An arginine stands out among the leucines, isoleucines and phenylalanines of a long helical site on FlgN, a flagellar protein from a Deltaproteobacteria bacterium. That site is the target for a 72-residue minibinder. Every structure here is modeled, and every verdict on binding is a prediction drawn from those models, not a measurement.

The target sequence, possibly one domain of the protein: MQQLIGLLERKNLCFRSFNKLCQDFLDDIAKGEAGNLEVFQKRRKGLISVLEQLEFEVSNFLNGMVPDAEIPREVRTKVDLLLREKDSIVKSILDLDLQILAYIDRMKDETIQKLQSLQSGRRTVGAYRSPMDTVEAAEGTKILDHEA

The starting binder: MEDLEKKMEEFLKYADKIPGSSELAKIVKEAFEKVKKRKDTSPLAKSFLMDIIDLFIVLIKSELIDLKIRKL

In silico complex, binder last:
Amino acid sequence: MQQLIGLLERKNLCFRSFNKLCQDFLDDIAKGEAGNLEVFQKRRKGLISVLEQLEFEVSNFLNGMVPDAEIPREVRTKVDLLLREKDSIVKSILDLDLQILAYIDRMKDETIQKLQSLQSGRRTVGAYRSPMDTVEAAEGTKILDHEA
Amino acid sequence: MEDLEKKMEEFLKYADKIPGSSELAKIVKEAFEKVKKRKDTSPLAKSFLMDIIDLFIVLIKSELIDLKIRKL
């Protein structure tokens, strides 16, 4: 059972690293620095590969367990905490990914609008174009819906 | 776009297998439909959406394993 806890701890470390990678990239974009999307995607793929290997190791551990194995209460509590931590980190990662996607999509729209319309009043959710408003713009549904 | 549609189709097969995955699946479906509606979507946005879908496939497989752990 300590092997399972160790694997789940390593998974959560990987998820926290993933979350930091996404947050750092989004922060760089918000500062107006040129983010290197190719480097970001490469590091992201590396973390996904580590996650896949860890999930394979967890699956192998579970398949090797005896069906009636008794699990101490302390182990159960620790496992539950690790699973809850994972769920929280994953939700954060997904929110960050959608914000990054919306940023990439918005940049293209703004470039096209400048070429075609000389900024002649086309409204986007970008009434909040400042970095402070990026979170609200990351609900890209408003942006995409208005442009569909 | 063909590659993105293939990834989305794969994702949906996994999402149907997990009762607790509906919120994640909804997020991915909404992002995919927005990209699909925009015929001028940049190659970078398509590439990144494919990366998001790859993550979601890993997350769904992870959730299947977590369900086994919760039954212990």

The arginine is the target's R44, and the binder lays its third helix alongside it. Each mutant is built from, and compared with, the best design so far, called the parent sequence. Swaps always refer to the binder.

Q: What does L55→S do in the middle of the third helix?

A: Predicted binding is about the same. Leucine rests against the target's F18, whereas serine hydrogen bonds to the target's R44 and touches I48. The new polar contact may offset the lost packing. The parent sequence stays.

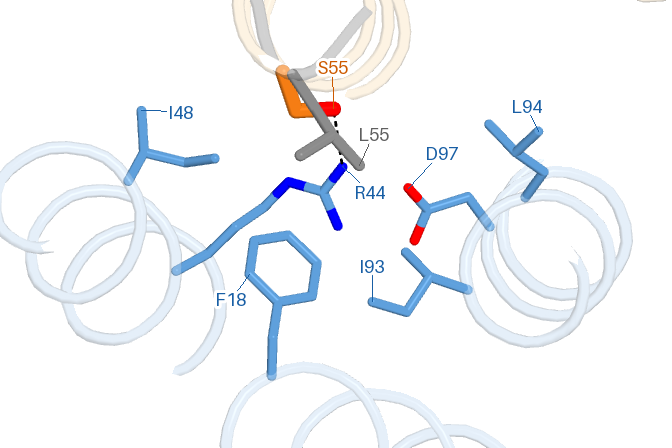
L55→S near the target's F18, R44 and I48, with the old side chain in gray, the new one in orange and target residues in blue. Each close-up shows one of several predicted models, with close polar atoms joined by dashes; the text counts only contacts that most of the models share.

Q: How does a mutant with K37→F, L55→M and D66→W fare?

A: It is predicted to bind more weakly. Binder position 37 makes no lasting contact either way. Methionine reaches beyond the target's F18 to F15, I48, L51 and I93, while tryptophan trades salt bridges with the target's K11 and K86 for mostly greasy packing. Lost charge pairing or crowding could be responsible, but this mutant cannot separate them.

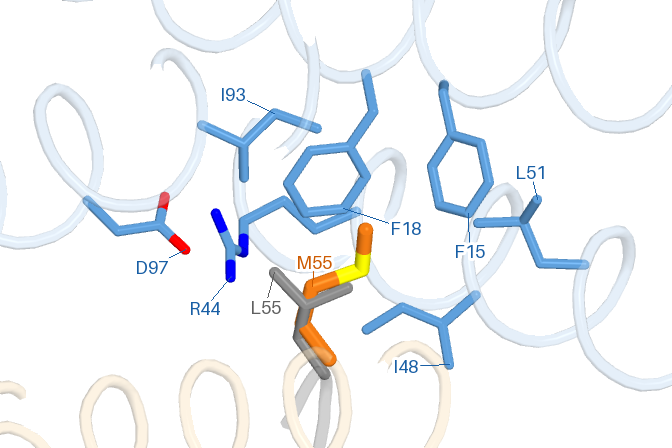
L55→M among the target's F15, F18, I48, L51 and I93.

Q: What about L72→Y, at the binder's tip?

A: The prediction barely moves. Tyrosine keeps leucine's contacts with the target's M65, I71 and R76, adding packing on L62 and a backbone hydrogen bond with I71. The tip seems to have room for a ring without profiting from it.

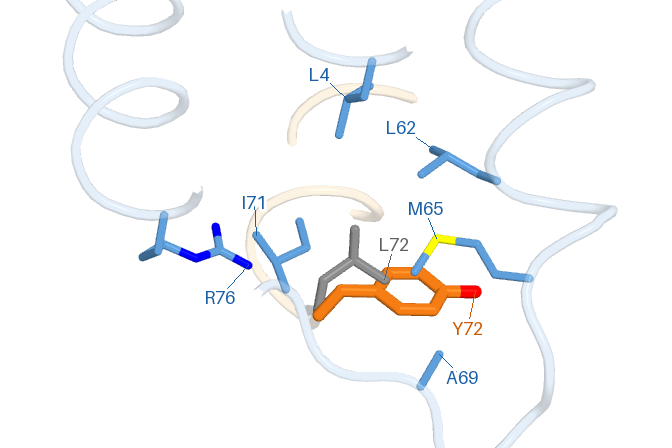
L72→Y beside the target's L62, M65, I71 and R76.

Q: What happens with I69→A?

A: Predicted binding holds steady. Isoleucine touches the target's L4 and L62, and alanine keeps only L62. The binder's K68 also settles against that leucine, perhaps making up some of the difference.

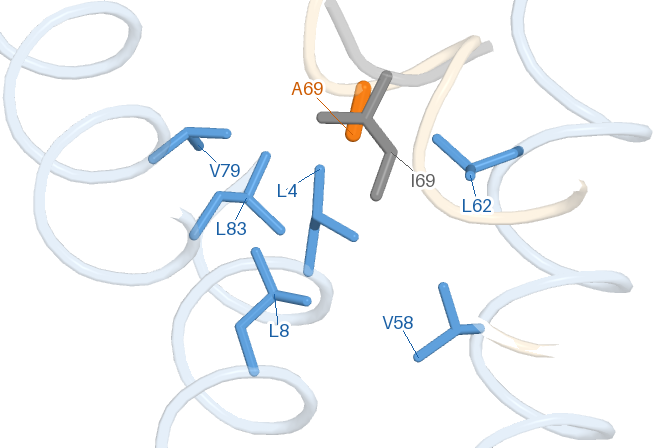
I69→A near the target's L4, L62 and L83.

Q: And I27→E, I69→T and L72→V together?

A: These leave predicted binding much as it was. Glutamate still lies against the target's L98, and valine preserves the tip's contacts with the target's M65, I71 and R76. Threonine keeps the target's L4 and exchanges L62 for L83. With most contacts preserved, there is little reason to expect a difference.

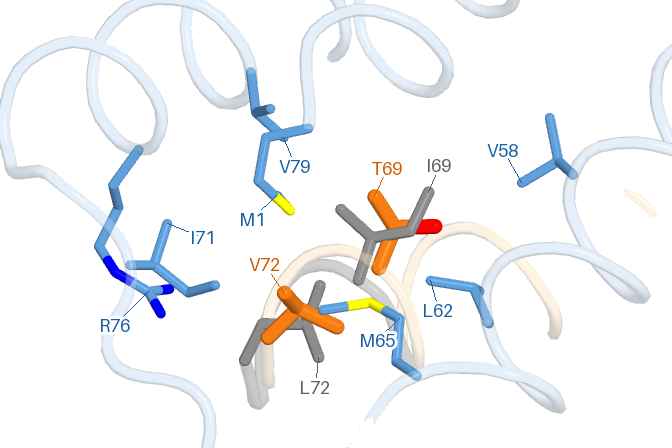
L72→V and I69→T with the target's L62, M65, I71 and R76.

Q: What comes of A31→L, R38→Q and E63→Y?

A: There is no real change in predicted binding. Leucine packs on the target's L101, which alanine only grazed. Glutamine gives up arginine's salt bridges to the target's D105 and D109, while tyrosine removes a negative charge from beside the target's D87. Gains and losses may cancel, or each may matter little.

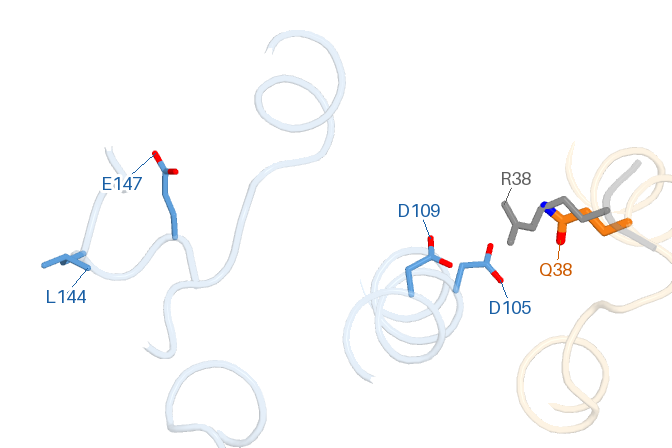
R38→Q near the target's D105 and D109.

Q: How does I69→E compare with the parent sequence?

A: Predicted binding is weaker. Glutamate loses isoleucine's contact with the target's L4 and lies against L62 and L83. Since alanine was tolerated here, as was threonine alongside other swaps, the likely cost is putting a charge among leucines.

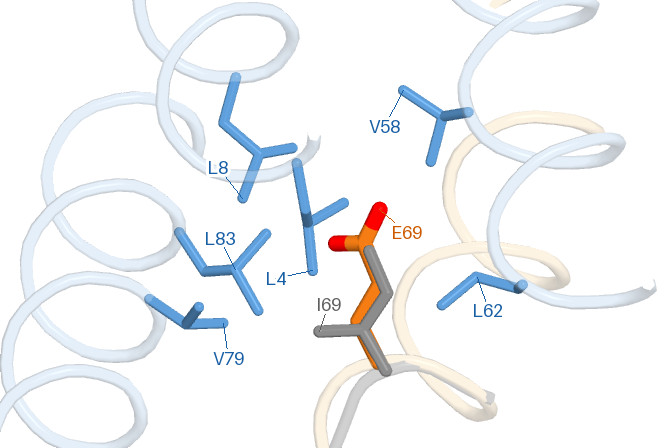
I69→E among the target's L4, L62 and L83.

Q: What do D51→T, I52→L and V58→F do?

A: The mutant comes out level in predicted binding. Threonine hydrogen bonds to the target's Q41 and R44, much as aspartate did. Leucine keeps the target's D97 but loses L101, and phenylalanine reaches past the target's E52 to F15, L51 and E55. Meanwhile the binder's D66 loses its salt bridge to the target's K11, so any benefit may be masked.

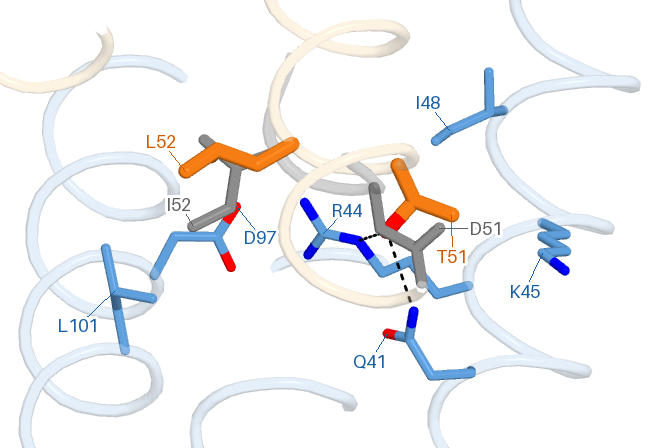
D51→T and I52→L near the target's Q41, R44, D97 and L101.

Q: What about F48→N, D51→K and D66→E?

A: Binding is predicted to weaken. The binder's F48 fills a pocket lined by the target's F40, R44, D97, I100, L101 and I104. Of these, asparagine keeps only I104, though it hydrogen bonds to Q41. Lysine drops aspartate's hydrogen bonds and brings positive charge near the target's R44, and glutamate pairs with the target's K86 but not K11. The emptied pocket is a plausible cause, though no swap is tested alone.

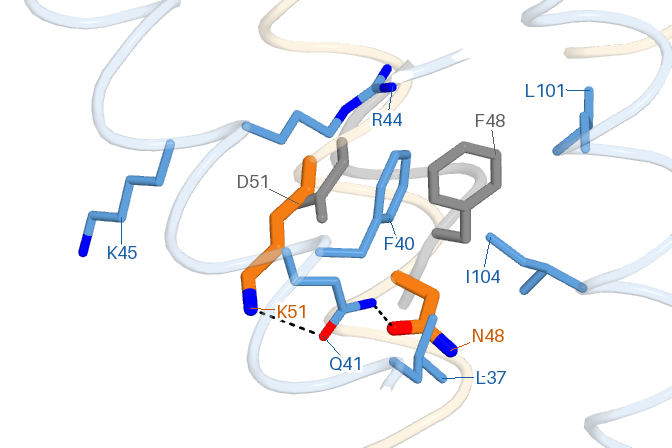
F48→N and D51→K with the target's F40, Q41, R44, L101 and I104.

Q: What does D51→S do?

A: Predicted binding is much stronger, and this mutant becomes the parent sequence. Aspartate hydrogen bonded to the target's Q41 and, through the backbone, to R44, but formed no salt bridge. Serine releases Q41 and adds a hydrogen bond to R44. A small, neutral hydroxyl probably fits this spot more easily than an unpaired charge. The binder's second helix also resettles, with its L24 and I27 moving from the target's L94 and L98 toward D87 and K91.

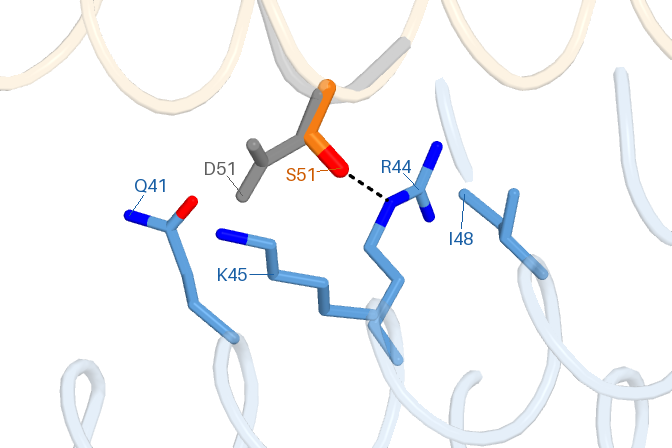
D51→S beside the target's Q41 and R44.

Q: With S51 in the binder, what does A45→T do?

A: It makes predicted binding far weaker. Alanine and threonine both merely brush the target's L101, I104 and D105, so the local contacts do not explain the drop. Farther away, the binder's L24 and I27 lose the contacts they had just acquired.

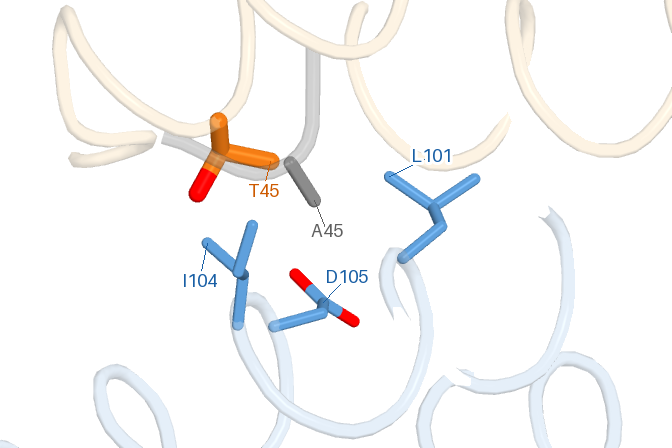
A45→T facing the target's L101, I104 and D105.

Q: And L44→A, one position earlier?

A: The models predict much weaker binding. The binder's leucine packs against the target's L37 and I104, which alanine can hardly reach, and the second helix shifts again. Leucine probably closes off the hydrophobic patch that holds the binder's F48, one turn away.

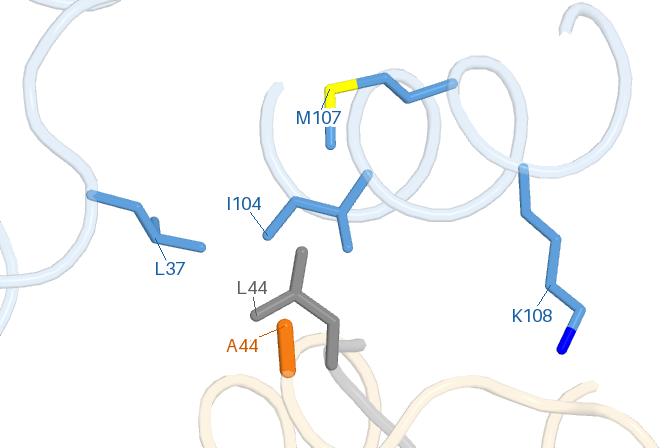
L44→A near the target's L37 and I104.

Q: How do L24→M, I52→V and L72→N fare?

A: Predicted binding is weaker by a wide margin, and the binder sits differently on the target. Methionine meets the target's L94 instead of D87 and V90. Valine loses isoleucine's packing on the target's D97 and L101, while asparagine keeps the target's I71 but releases M65 and R76. With the helix loosened at both its middle and its tip, no single swap can be blamed.

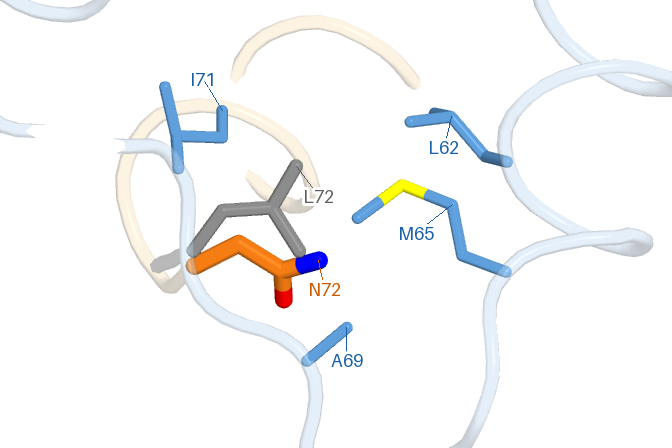
L72→N near the target's L62, M65 and I71.

Q: What happens with F48→H, S51→N and I65→V?

A: The result is far weaker predicted binding. Histidine retains much of phenylalanine's pocket and hydrogen bonds to the backbone of the target's D97, but loses Q41 and R44. Asparagine keeps only a backbone hydrogen bond with the target's R44, and valine holds the target's E55 while losing V58. Two of the swaps loosen contact with the arginine, which may be the common thread.

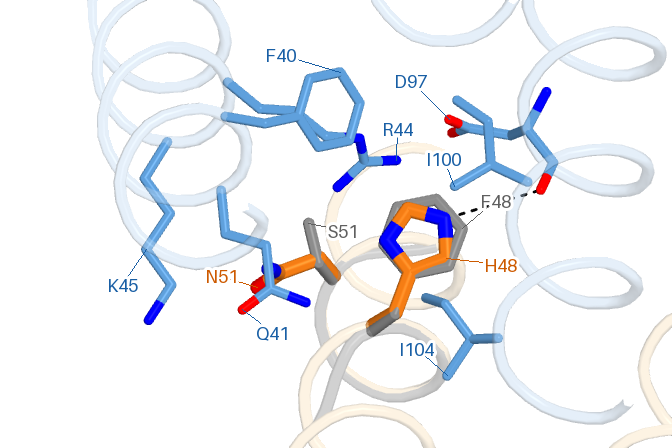
F48→H and S51→N with the target's F40, R44, D97 and I104.

Q: What does S51→N do by itself?

A: Again, predicted binding is much weaker. Serine's hydrogen bonds to the target's R44 vanish, and asparagine only skims Q41, R44, K45 and I48. Asparagine is neutral but about the size of aspartate, so serine's advantage probably depends on size and hydroxyl placement, beyond removing a charge. This swap could account for the previous mutant's loss, leaving the effects of its histidine and valine unknown.

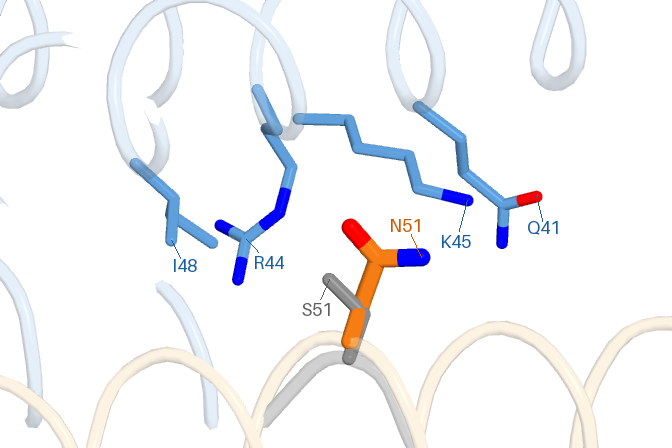
S51→N beside the target's Q41, R44, K45 and I48.

Q: What about I52→W, S62→D and L72→M?

A: Predicted binding is essentially unchanged. Tryptophan keeps the target's D97 and L101, adding a hydrogen bond to D97 and packing on L98. Aspartate turns serine's hydrogen bonds with the target's K11 and K86 into salt bridges but loses E55. Methionine extends the tip's reach to the target's L62 and A69. These additions bring no net gain, perhaps partly because the binder's S51 loses its backbone hydrogen bond with the target's R44.

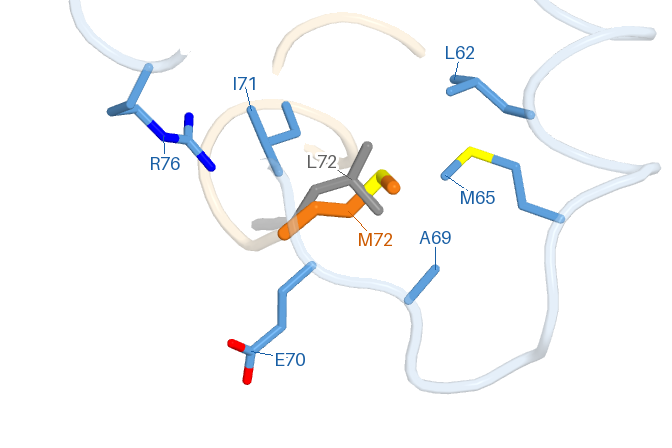
L72→M among the target's L62, M65, A69, I71 and R76.

Q: What do T41→A, A45→T and L59→V do together?

A: Predicted binding is stronger, and all three swaps enter the parent sequence. Binder position 41 remains marginal, grazing the target's K108 instead of D105. Valine keeps leucine's packing on the target's F15 and V90 but leaves L94, which the binder's I27 now touches. The new T45 packs on and hydrogen bonds to the target's D105, which it failed to do alone. Its companions may let it settle into place, but the credit belongs to the combination.

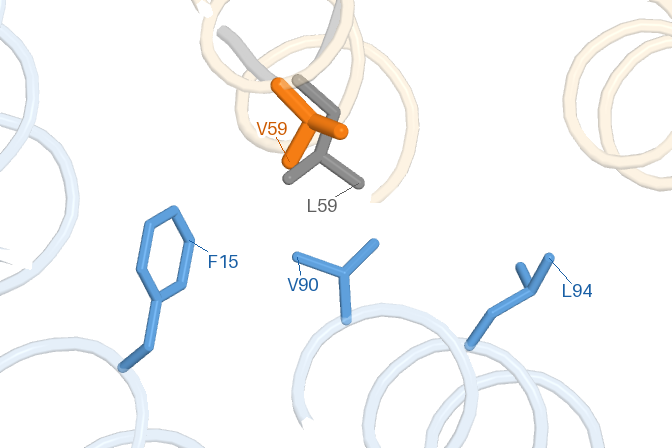
L59→V with the target's F15, V90 and L94.

Q: In this parent sequence, what does L55→M do?

A: Predicted binding becomes far weaker. Methionine adds the target's F15, L51 and I93 to leucine's contacts with F18 and I48, yet the binder's T45 loses its hydrogen bond to the target's D105. The longer side chain may wedge the helix out of position. That would fit both the earlier tolerance of serine here and the poor showing of the other methionine mutant.

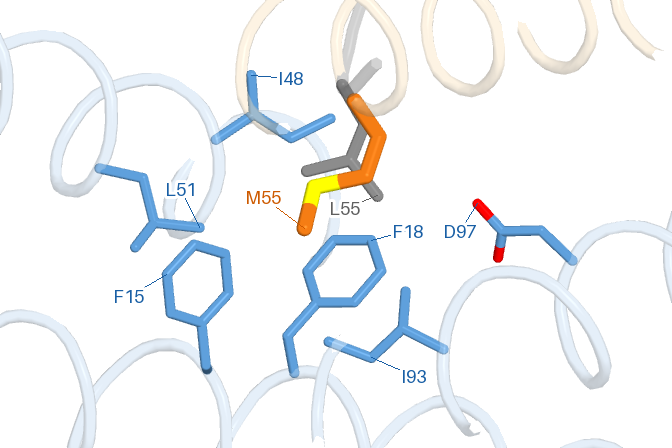
L55→M against the target's F15, F18, I48, L51 and I93.

The best design overall carries T41→A, A45→T, D51→S and L59→V. It has a confidently modeled interface and is predicted to bind much more strongly than the starting binder.

Its sequence: MEDLEKKMEEFLKYADKIPGSSELAKIVKEAFEKVKKRKDASPLTKSFLMSIIDLFIVVIKSELIDLKIRKL

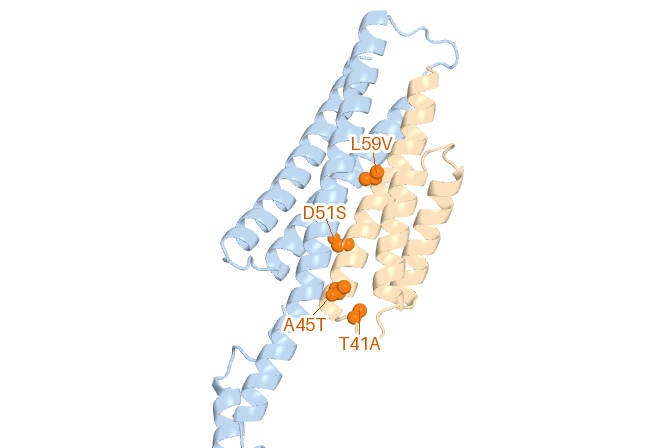
The whole final complex, with the target in pale blue, the binder in pale orange and side chains that differ from the start as orange spheres.

For this target, the predictions favor a long helix with a small hydroxyl at binder position 51, where serine hydrogen bonds to the target's R44. Beside it, they favor a leucine at binder position 44 to cover the target's L37. The best design also keeps phenylalanine at 48 in the pocket formed by the target's F40, I100, L101 and I104. Leucine at binder position 55 and valine at 59 cover the target's F18, F15 and V90, though valine's benefit is seen only alongside A41 and T45.

Farther along, the binder's S62, D66 and R70 offer polar partners to the target's K11, K86 and D87. The tip accepts several hydrophobic side chains at binder position 72, and position 69 tolerates small, uncharged ones.

On the binder, the predictions argue against aspartate or asparagine at 51, alanine at 44, methionine at 55, glutamate at 69, and threonine at 45 without its companion swaps. Across these mutants, they favor a well-seated helix over larger side chains that simply touch more of the target.